The binder covers a surface built from helices, strands and adjoining loops, where aromatic and aliphatic side chains lie among many charged ones. That surface belongs to an HTH hxlR-type domain-containing protein from an unclassified Candidatus Micrarchaeota organism.

Target sequence: MLGNNKWRLLQEISRLYVPDILEALQNKPMRFTDLKKICKSQKTLTQRLHSLEDCGMVTTEVHKEKKQKVTVLYTLTQKGKSAIEIAQNVTKLS

Starting sequence of the 91-residue minibinder: MKEETIEKLEKYMKKEGLESNYDNQEIRDIVADGFLFFKEELEKRGYSEEEIIELFIDFSKTKPLESVEDFKKHFSKESLRKLIRKIDKLN

Here is the predicted structure of the unmutated complex.
Amino acid sequence: MLGNNKWRLLQEISRLYVPDILEALQNKPMRFTDLKKICKSQKTLTQRLHSLEDCGMVTTEVHKEKKQKVTVLYTLTQKGKSAIEIAQNVTKLS
Amino acid sequence: MKEETIEKLEKYMKKEGLESNYDNQEIRDIVADGFLFFKEELEKRGYSEEEIIELFIDFSKTKPLESVEDFKKHFSKESLRKLIRKIDKLN
């Protein structure tokens, strides 16, 4: 997979679906089913989200929603927030 | 009774596309044992079986699981207790 090199985060951000996933999480924490709208392959989505967690851009949390239903949400870490902001600035150079 | 609960879990997992990892009986046993422990603990806290199944499936999706060792780690009592503690902190 992507190893421990100085470009690891850049390589992770540029993987298919990842910029869109990070932008969605920039708005709010999301459930797996919400993110499937972006990456419809469940196996690929799991791999992307786990890789993002492994490199410190995303974390999983448990939250109570309206009727006290407990769900697992994916949220950006501070590192993830910084990373997507940088990537967004790169897109402005085109 | 416990067989019915496992059958229900497996129906939900099939709907969610998770069944491909269950051709291995050892993996099925690991998942079933983990689920039964998780269910017992969350029923004490007032969660319905449907809520427990949905949360267990969400937890299953947080990590790519391929080897027997992956399943042993992810569905160990230790890992499930960590999840339960996170749930307890929500009160």

At the outset, the binder's third helix and the loop after it reach target F32, Q42, T46 and H50 on the helical side, and target K69 to V72 on a strand. Its fifth helix meets target V62 to K64 and V70. All structures and binding outcomes here are computed predictions, not measurements.

Every edit is to the binder. Each variant is built on and compared with the baseline, the best design so far.

## Variant 1

Problem: With E66→N/I87→N, is the binder predicted to hold the target any differently?

Solution: Yes, its predicted hold is far weaker, and the baseline stays. Binder E66, in a loop, only grazes target K43, while binder I87, in the fifth helix, grazes target V62 and V70. A polar amide may suit those valines poorly, but the variant cannot be placed reliably on the target, so contacts cannot show which edit matters.

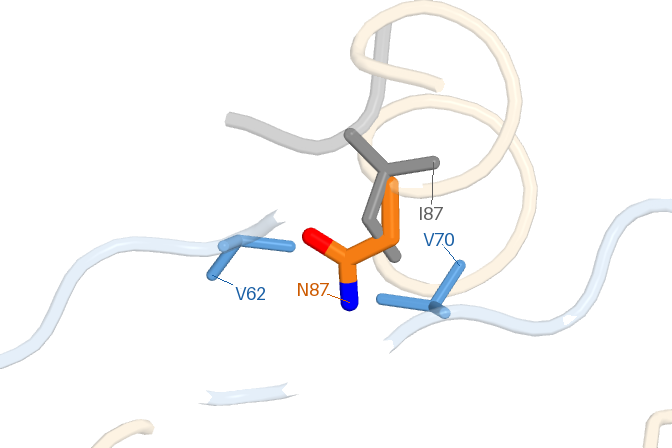
Binder I87→N beside target V62 and V70, with the old side chain gray, the new one orange and target residues blue. Only one of the repeated predictions is pictured each time, with dashes for its possible hydrogen bonds; some don't hold up in repeat predictions, and the text doesn't count them.

## Variant 2

Problem: Describe the change in predicted affinity from K61→F.

Solution: Predicted affinity rises, and this becomes the baseline. Like the lysine, binder F61 in the third helix rests against target F32 and Q42, but its backbone hydrogen bond moves from target T46 to Y74. Binder G17 gains a backbone hydrogen bond to target K36, and binder L18 settles onto target F32 and T33. A nonpolar side chain probably suits the target's F32 ring better than a charged one.

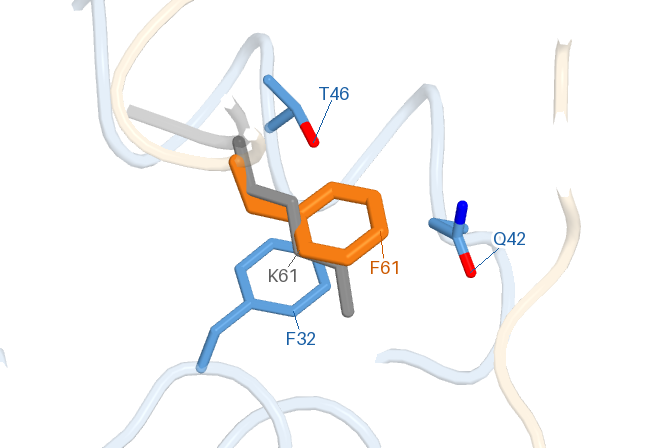
Binder K61→F with target F32, Q42 and T46.

## Variant 3

Problem: True or false: E16→Q weakens predicted binding.

Solution: False; predicted binding barely shifts, and the baseline stays. Neither side chain at this first-helix position keeps a steady target contact, so the charge seems to matter little. Elsewhere, binder I87 loses its packing against target V70.

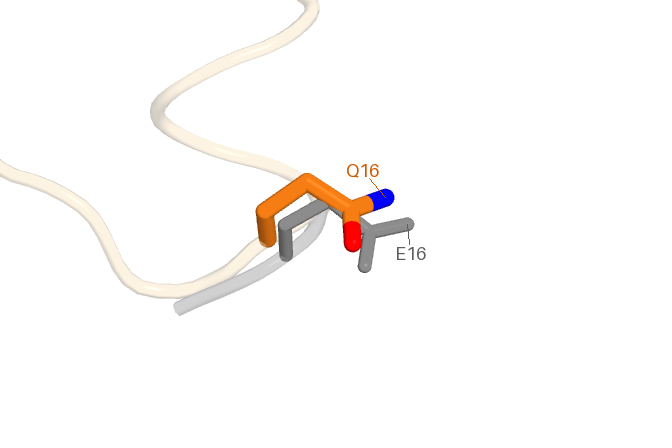
Binder E16→Q, with no target residue near enough to draw.

## Variant 4

Problem: Is E54→D/K63→Y a predicted upgrade over the baseline?

Solution: No, it is a sideways move and is not kept. In the third helix, binder E54 forms a salt bridge with target R31, whereas the shorter D54 pairs with target K69. Binder loop residue K63 only brushes target T46 and H50, while Y63 lies against H50. Binder I87 and L90 lose packing against target V70 and K64, respectively, so gains and losses may cancel.

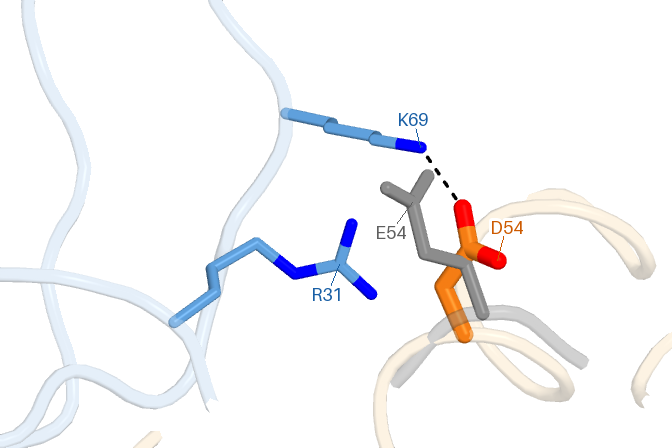
Binder E54→D with target R31 and K69.

## Variant 5

Problem: Does Y47→F/E66→D improve predicted binding, or is it a liability?

Solution: Neither; it is predicted to be neutral, and the baseline stands. Binder loop residue 47 leans on target V70 with or without its hydroxyl, suggesting that the ring supplies the contact. Binder D66, like the glutamate, only skims target K43. Binder I87 again slips off target V70.

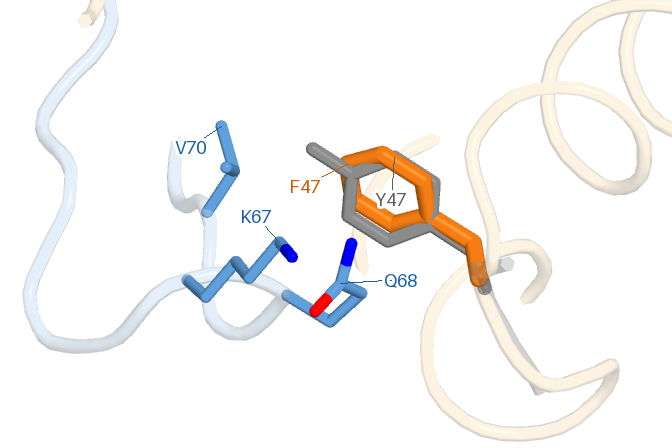
Binder Y47→F with target K67, Q68 and V70.

## Variant 6

Problem: If we swap in F61→K/E66→R, does the modelled grip change?

Solution: Yes, the modelled grip loosens greatly, and the variant is dropped. Binder K61 still touches target F32, but its backbone hydrogen bond returns from target Y74 to T46. Binder E16 bonds to target Q42 through its backbone, while the contacts that binder G17 and L18 gained in variant 2 disappear. Undoing that edit probably explains part of the loss. Binder R66 may add repulsion by bringing a positive charge near target K43.

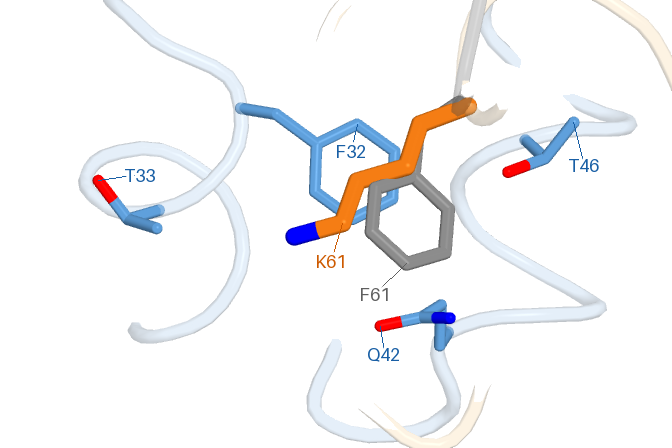
Binder F61→K with target F32, T33, Q42 and T46.

## Variant 7

Problem: What happens to predicted affinity with G46→K/P64→H?

Solution: Predicted affinity falls, so the baseline remains. Binder loop position 46 has no lasting target contact either way. Binder P64, in another loop, fits against target T46 and H50, whereas H64 hydrogen-bonds to T46 and packs against T46 and Q47. Binder L18 leaves target Q42, and binder E54 leaves target R31. Replacing either glycine or proline can reshape a loop, so either edit could be responsible.

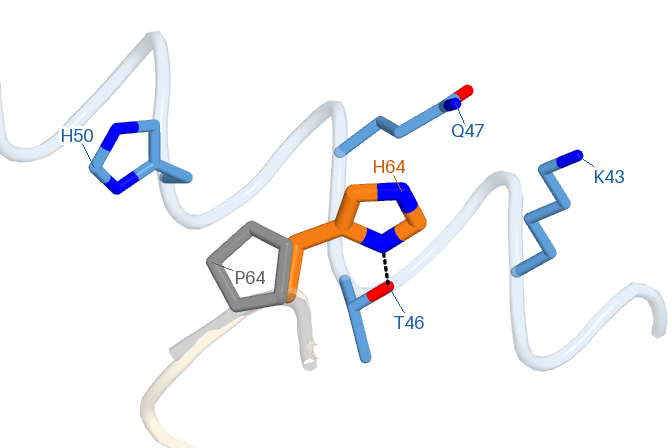
Binder P64→H with target K43, T46, Q47 and H50.

## Variant 8

Problem: True or false: T62→Q/L90→Q makes a weaker predicted binder.

Solution: True, the prediction is much weaker, and the edits are discarded. Binder L90, in the fifth helix, spans target V62, H63, K64 and V70. Q90 instead meets target E61 and V62, hydrogen-bonding to the valine's backbone. Binder position 62, in the third helix, trades packing against target T60 for a backbone hydrogen bond to target H50.

Binder K86 gains hydrogen bonds to target T60, but binder E54 and D58 lose their salt bridges to target R31. The new polar contacts apparently cannot compensate for the altered fit.

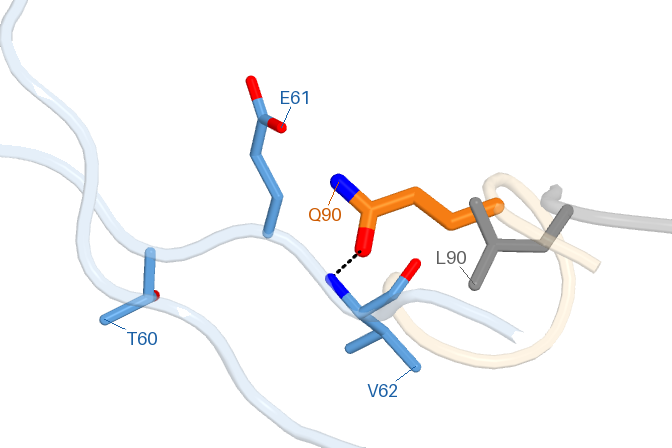
Binder L90→Q with target T60, E61 and V62, the old binder overlaid on the new pose.

## Variant 9

Problem: Is P64→T/K86→F an upgrade in predicted binding?

Solution: No, it is a steep predicted downgrade, and the baseline stays. In the baseline, binder P64 sits against target T46 and H50, and binder K86, in the fifth helix, against target V62. Threonine relaxes the proline's backbone restraint, and phenylalanine replaces a flexible chain with a rigid ring. No dependable pose emerges, so the cause stays open.

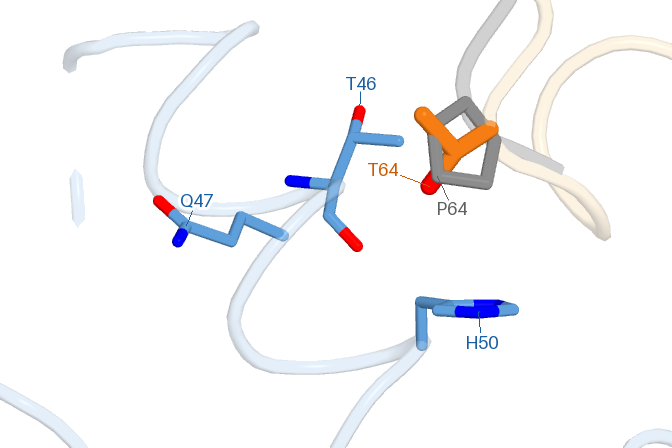
Binder P64→T with target T46, Q47 and H50.

## Variant 10

Problem: In the predictions, does I87→F/L90→D help binding or hinder it?

Solution: It is a major predicted liability and is not kept. Binder F87 reaches target V62 as well as the isoleucine's partner, V70. Binder D90, however, gives up the leucine's broad contact and only grazes target V62, while binder L55 loses target T71. A short, charged side chain probably covers the valines poorly, though the bulkier F87 may also disturb the fit.

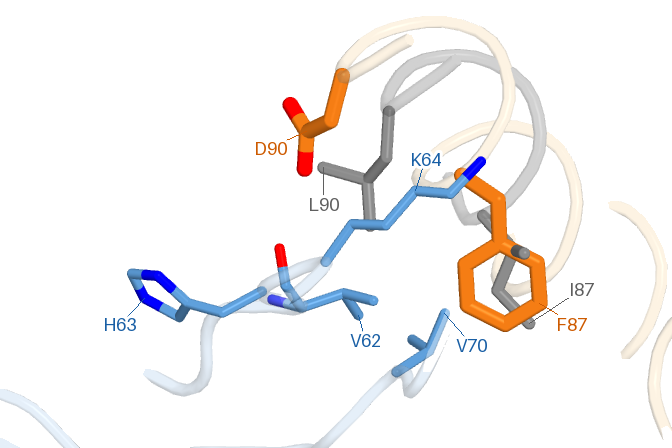
Binder I87→F/L90→D with target V62, H63, K64 and V70.

## Variant 11

Problem: Is the binder expected to hold on any differently with T5→I/E51→Y?

Solution: Yes, it is expected to hold on better, and this is the new baseline. Binder E51, in the third helix, only brushes target Q68. Y51 hydrogen-bonds to target K66 and lies against K66 and K69, plausibly because its ring suits the lysines' hydrocarbon stems. Binder R45 also gains a backbone hydrogen bond to target Q68. Binder position 5, in the first helix, has no steady target contact before or after, but an indirect contribution remains possible.

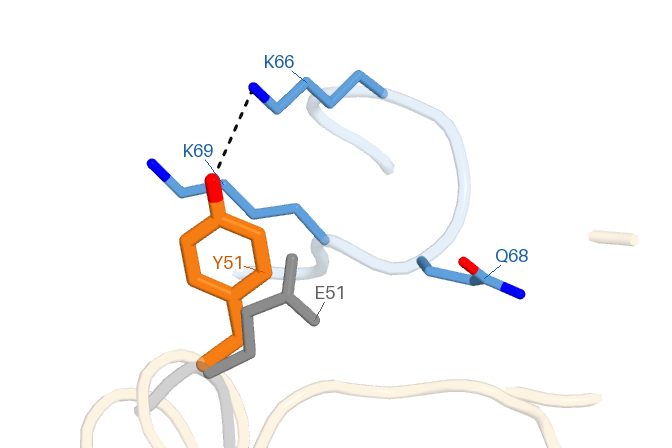
Binder E51→Y with target K66, Q68 and K69.

## Variant 12

Problem: Describe how predicted affinity responds to E16→Q/F38→L.

Solution: Predicted affinity holds steady, and so does the baseline. Binder Q16 just brushes target T33, where the glutamate had no stable partner. Binder position 38, in the second helix, makes no steady target contact with either side chain. Binder T62 picks up target T60 as binder E54 loses packing against target R31, apparently an even trade.

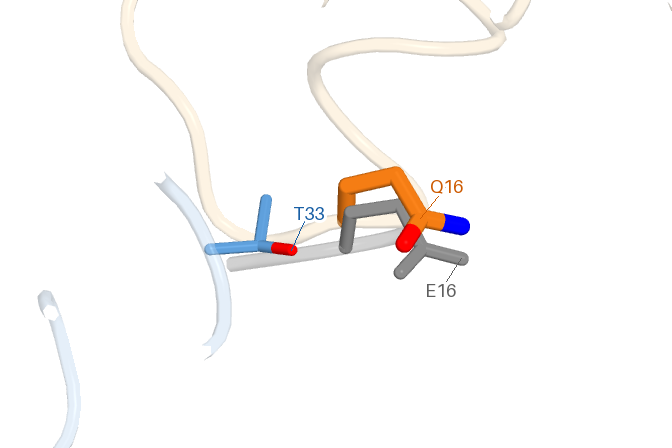
Binder E16→Q with target T33.

## Variant 13

Problem: True or false: Y47→W/F61→L lowers predicted affinity.

Solution: False, predicted binding strengthens, and both edits join the baseline. Binder W47 keeps the tyrosine's contacts with target Q68 and V70, and its larger ring also reaches target K69. Binder L61 stays against target F32 but gives up Q42 and the backbone hydrogen bond to Y74.

Binder D58 gains a hydrogen bond to the backbone of target V72, while binder E54 and L90 lose packing against target R31 and H63, respectively. Neither edit can be credited alone, but position 61 evidently need not be aromatic.

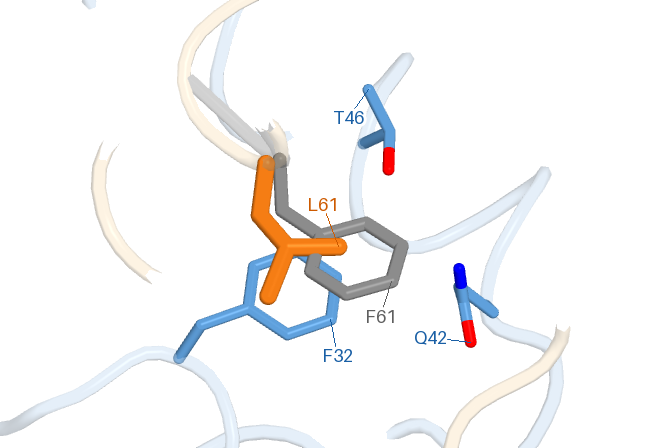
Binder F61→L with target F32, Q42 and T46.

## Variant 14

Problem: Is G17→W a predicted upgrade on the baseline?

Solution: No, it is a large predicted downgrade and is dropped. Binder G17, in a loop, makes a backbone hydrogen bond to target K36; W17 loses it and merely skims target Q42. Neighboring binder L18 comes away from target F32, T33 and K36, although binder E16 gains packing against target Q42 and binder L61 a backbone hydrogen bond to target T46. Glycine's small size or backbone freedom probably lets this loop sit close.

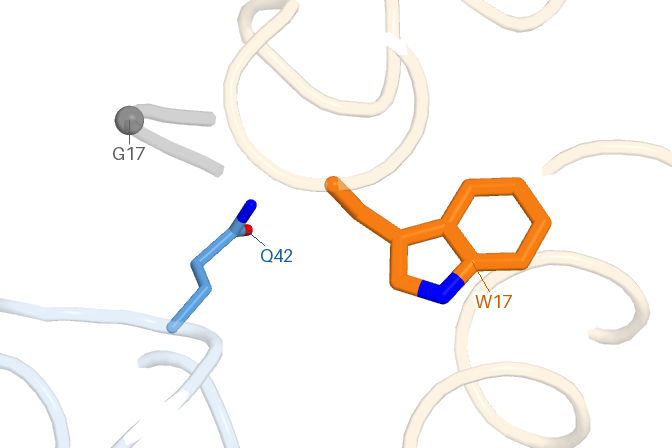
Binder G17→W with target Q42, the old binder overlaid on the new pose.

## Variant 15

Problem: Does E19→Q improve modelled binding, or is it a liability?

Solution: Neither; modelled binding is about the same, and the baseline stays. Binder loop residue 19 hydrogen-bonds to target Q42 through its backbone in both designs, which likely explains why the side-chain charge is dispensable.

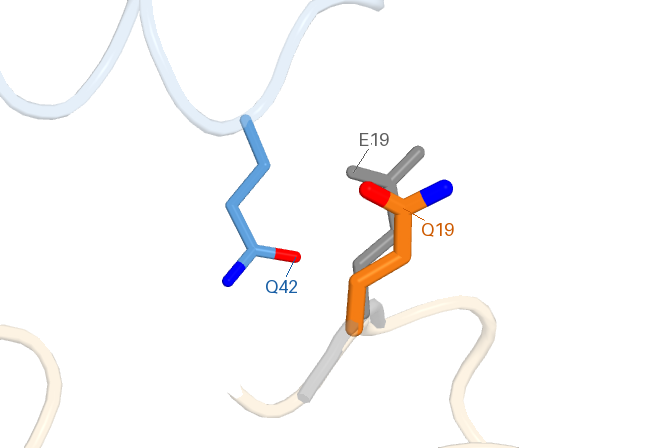
Binder E19→Q with target Q42.

## Variant 16

Problem: With E54→S/K63→H, does the predicted hold change?

Solution: Not really; the predicted hold is much as before, and the edits are not kept. Binder E54 now pairs with target K69, and S54 abandons that salt bridge, only grazing target R31. Binder H63 rests on target H50, which the lysine hardly reaches. Either the salt bridge is worth little or the new packing offsets its loss.

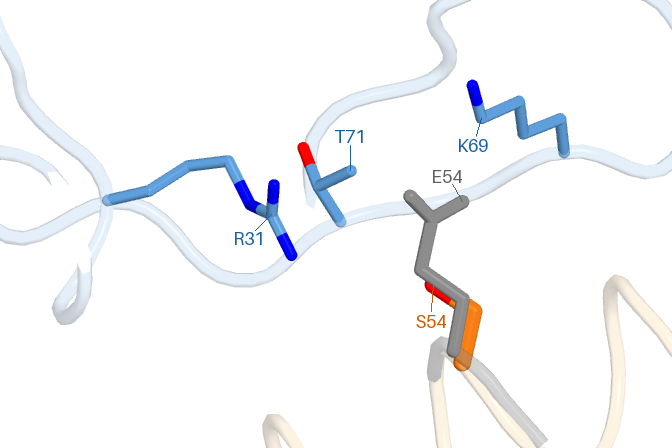
Binder E54→S with target R31, K69 and T71.

## Variant 17

Problem: What does E54→Q/E66→I do to predicted affinity?

Solution: Predicted affinity stays level, leaving the baseline in place. Binder Q54 exchanges the salt bridge to target K69 for a hydrogen bond to the backbone of target V70. Binder I66 loses the glutamate's marginal contact with target K43. Neither position appears to require an acid.

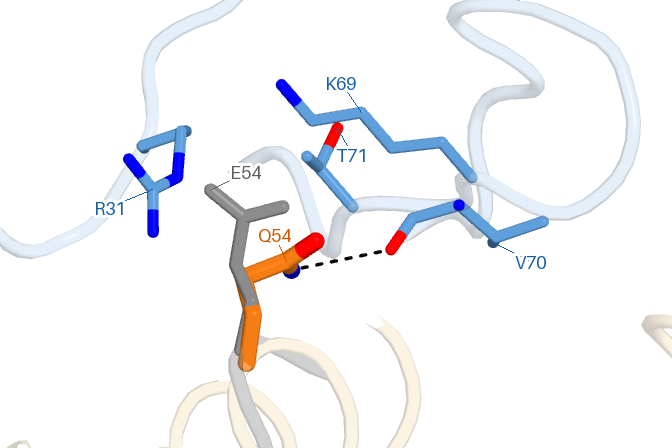
Binder E54→Q with target R31, K69, V70 and T71.

## Variant 18

Problem: True or false: R45→Y/L55→S weakens computed binding.

Solution: True, computed binding is far weaker, and the baseline stands. Binder position 45, in the second helix, keeps its backbone hydrogen bond to target Q68. In the third helix, binder L55 covers target V70 and T71, whereas S55 offers only a hydrogen bond to the V70 backbone.

Binder L90 regains target H63, but binder Y51 loses packing against target K66, and binder D58 and N91 lose hydrogen bonds to target V72 and K64, respectively. Removing the leucine's nonpolar bulk may loosen this whole region, though the edits are not tested separately.

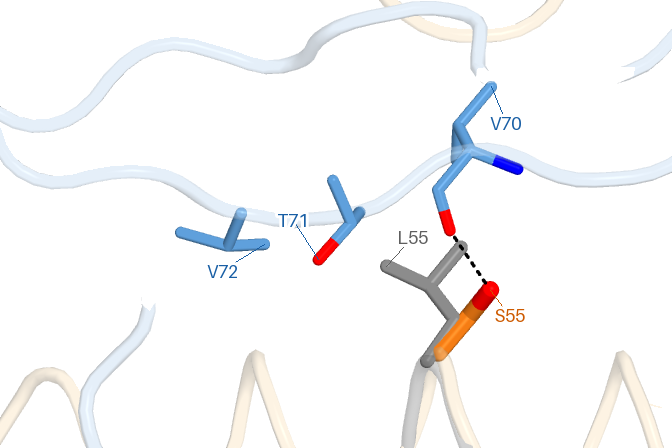
Binder L55→S with target V70, T71 and V72.

## The resulting design

The best design overall is variant 13, carrying T5→I/Y47→W/E51→Y/K61→L. Its modelled interface is confident, and its predicted binding is far better than the starting design's.

Final sequence: MKEEIIEKLEKYMKKEGLESNYDNQEIRDIVADGFLFFKEELEKRGWSEEYIIELFIDFSLTKPLESVEDFKKHFSKESLRKLIRKIDKLN

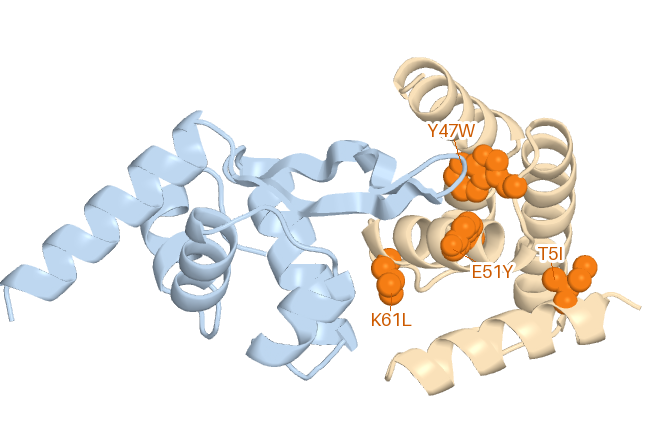
The final complex, with the target pale blue, the binder pale orange and side chains that differ from the start as orange spheres.

On the target's helical side, the predictions favor nonpolar residues against F32: leucine or phenylalanine at binder position 61, alongside binder L18. They also favor glycine at binder position 17, whose backbone bonds to target K36.

On the strand side, they favor hydrophobic cover for target V62 and V70, supplied by binder L55, I87 and L90, and large aromatics at binder positions 47 and 51 against target K66, Q68 and K69. Binder P64 fits against target T46 and H50, and binder D58 engages target R31 and the V72 backbone. The evidence on these positions comes from paired edits or contacts alone, so it is less certain.

Binder positions 16, 19, 54 and 63 tolerate the substitutions tried. The predictions argue against tryptophan at binder position 17 and lysine at 61 and, more tentatively, against polar replacements at 55, 87 or 90, loss of the proline at 64, and a positive charge at 66 facing target K43.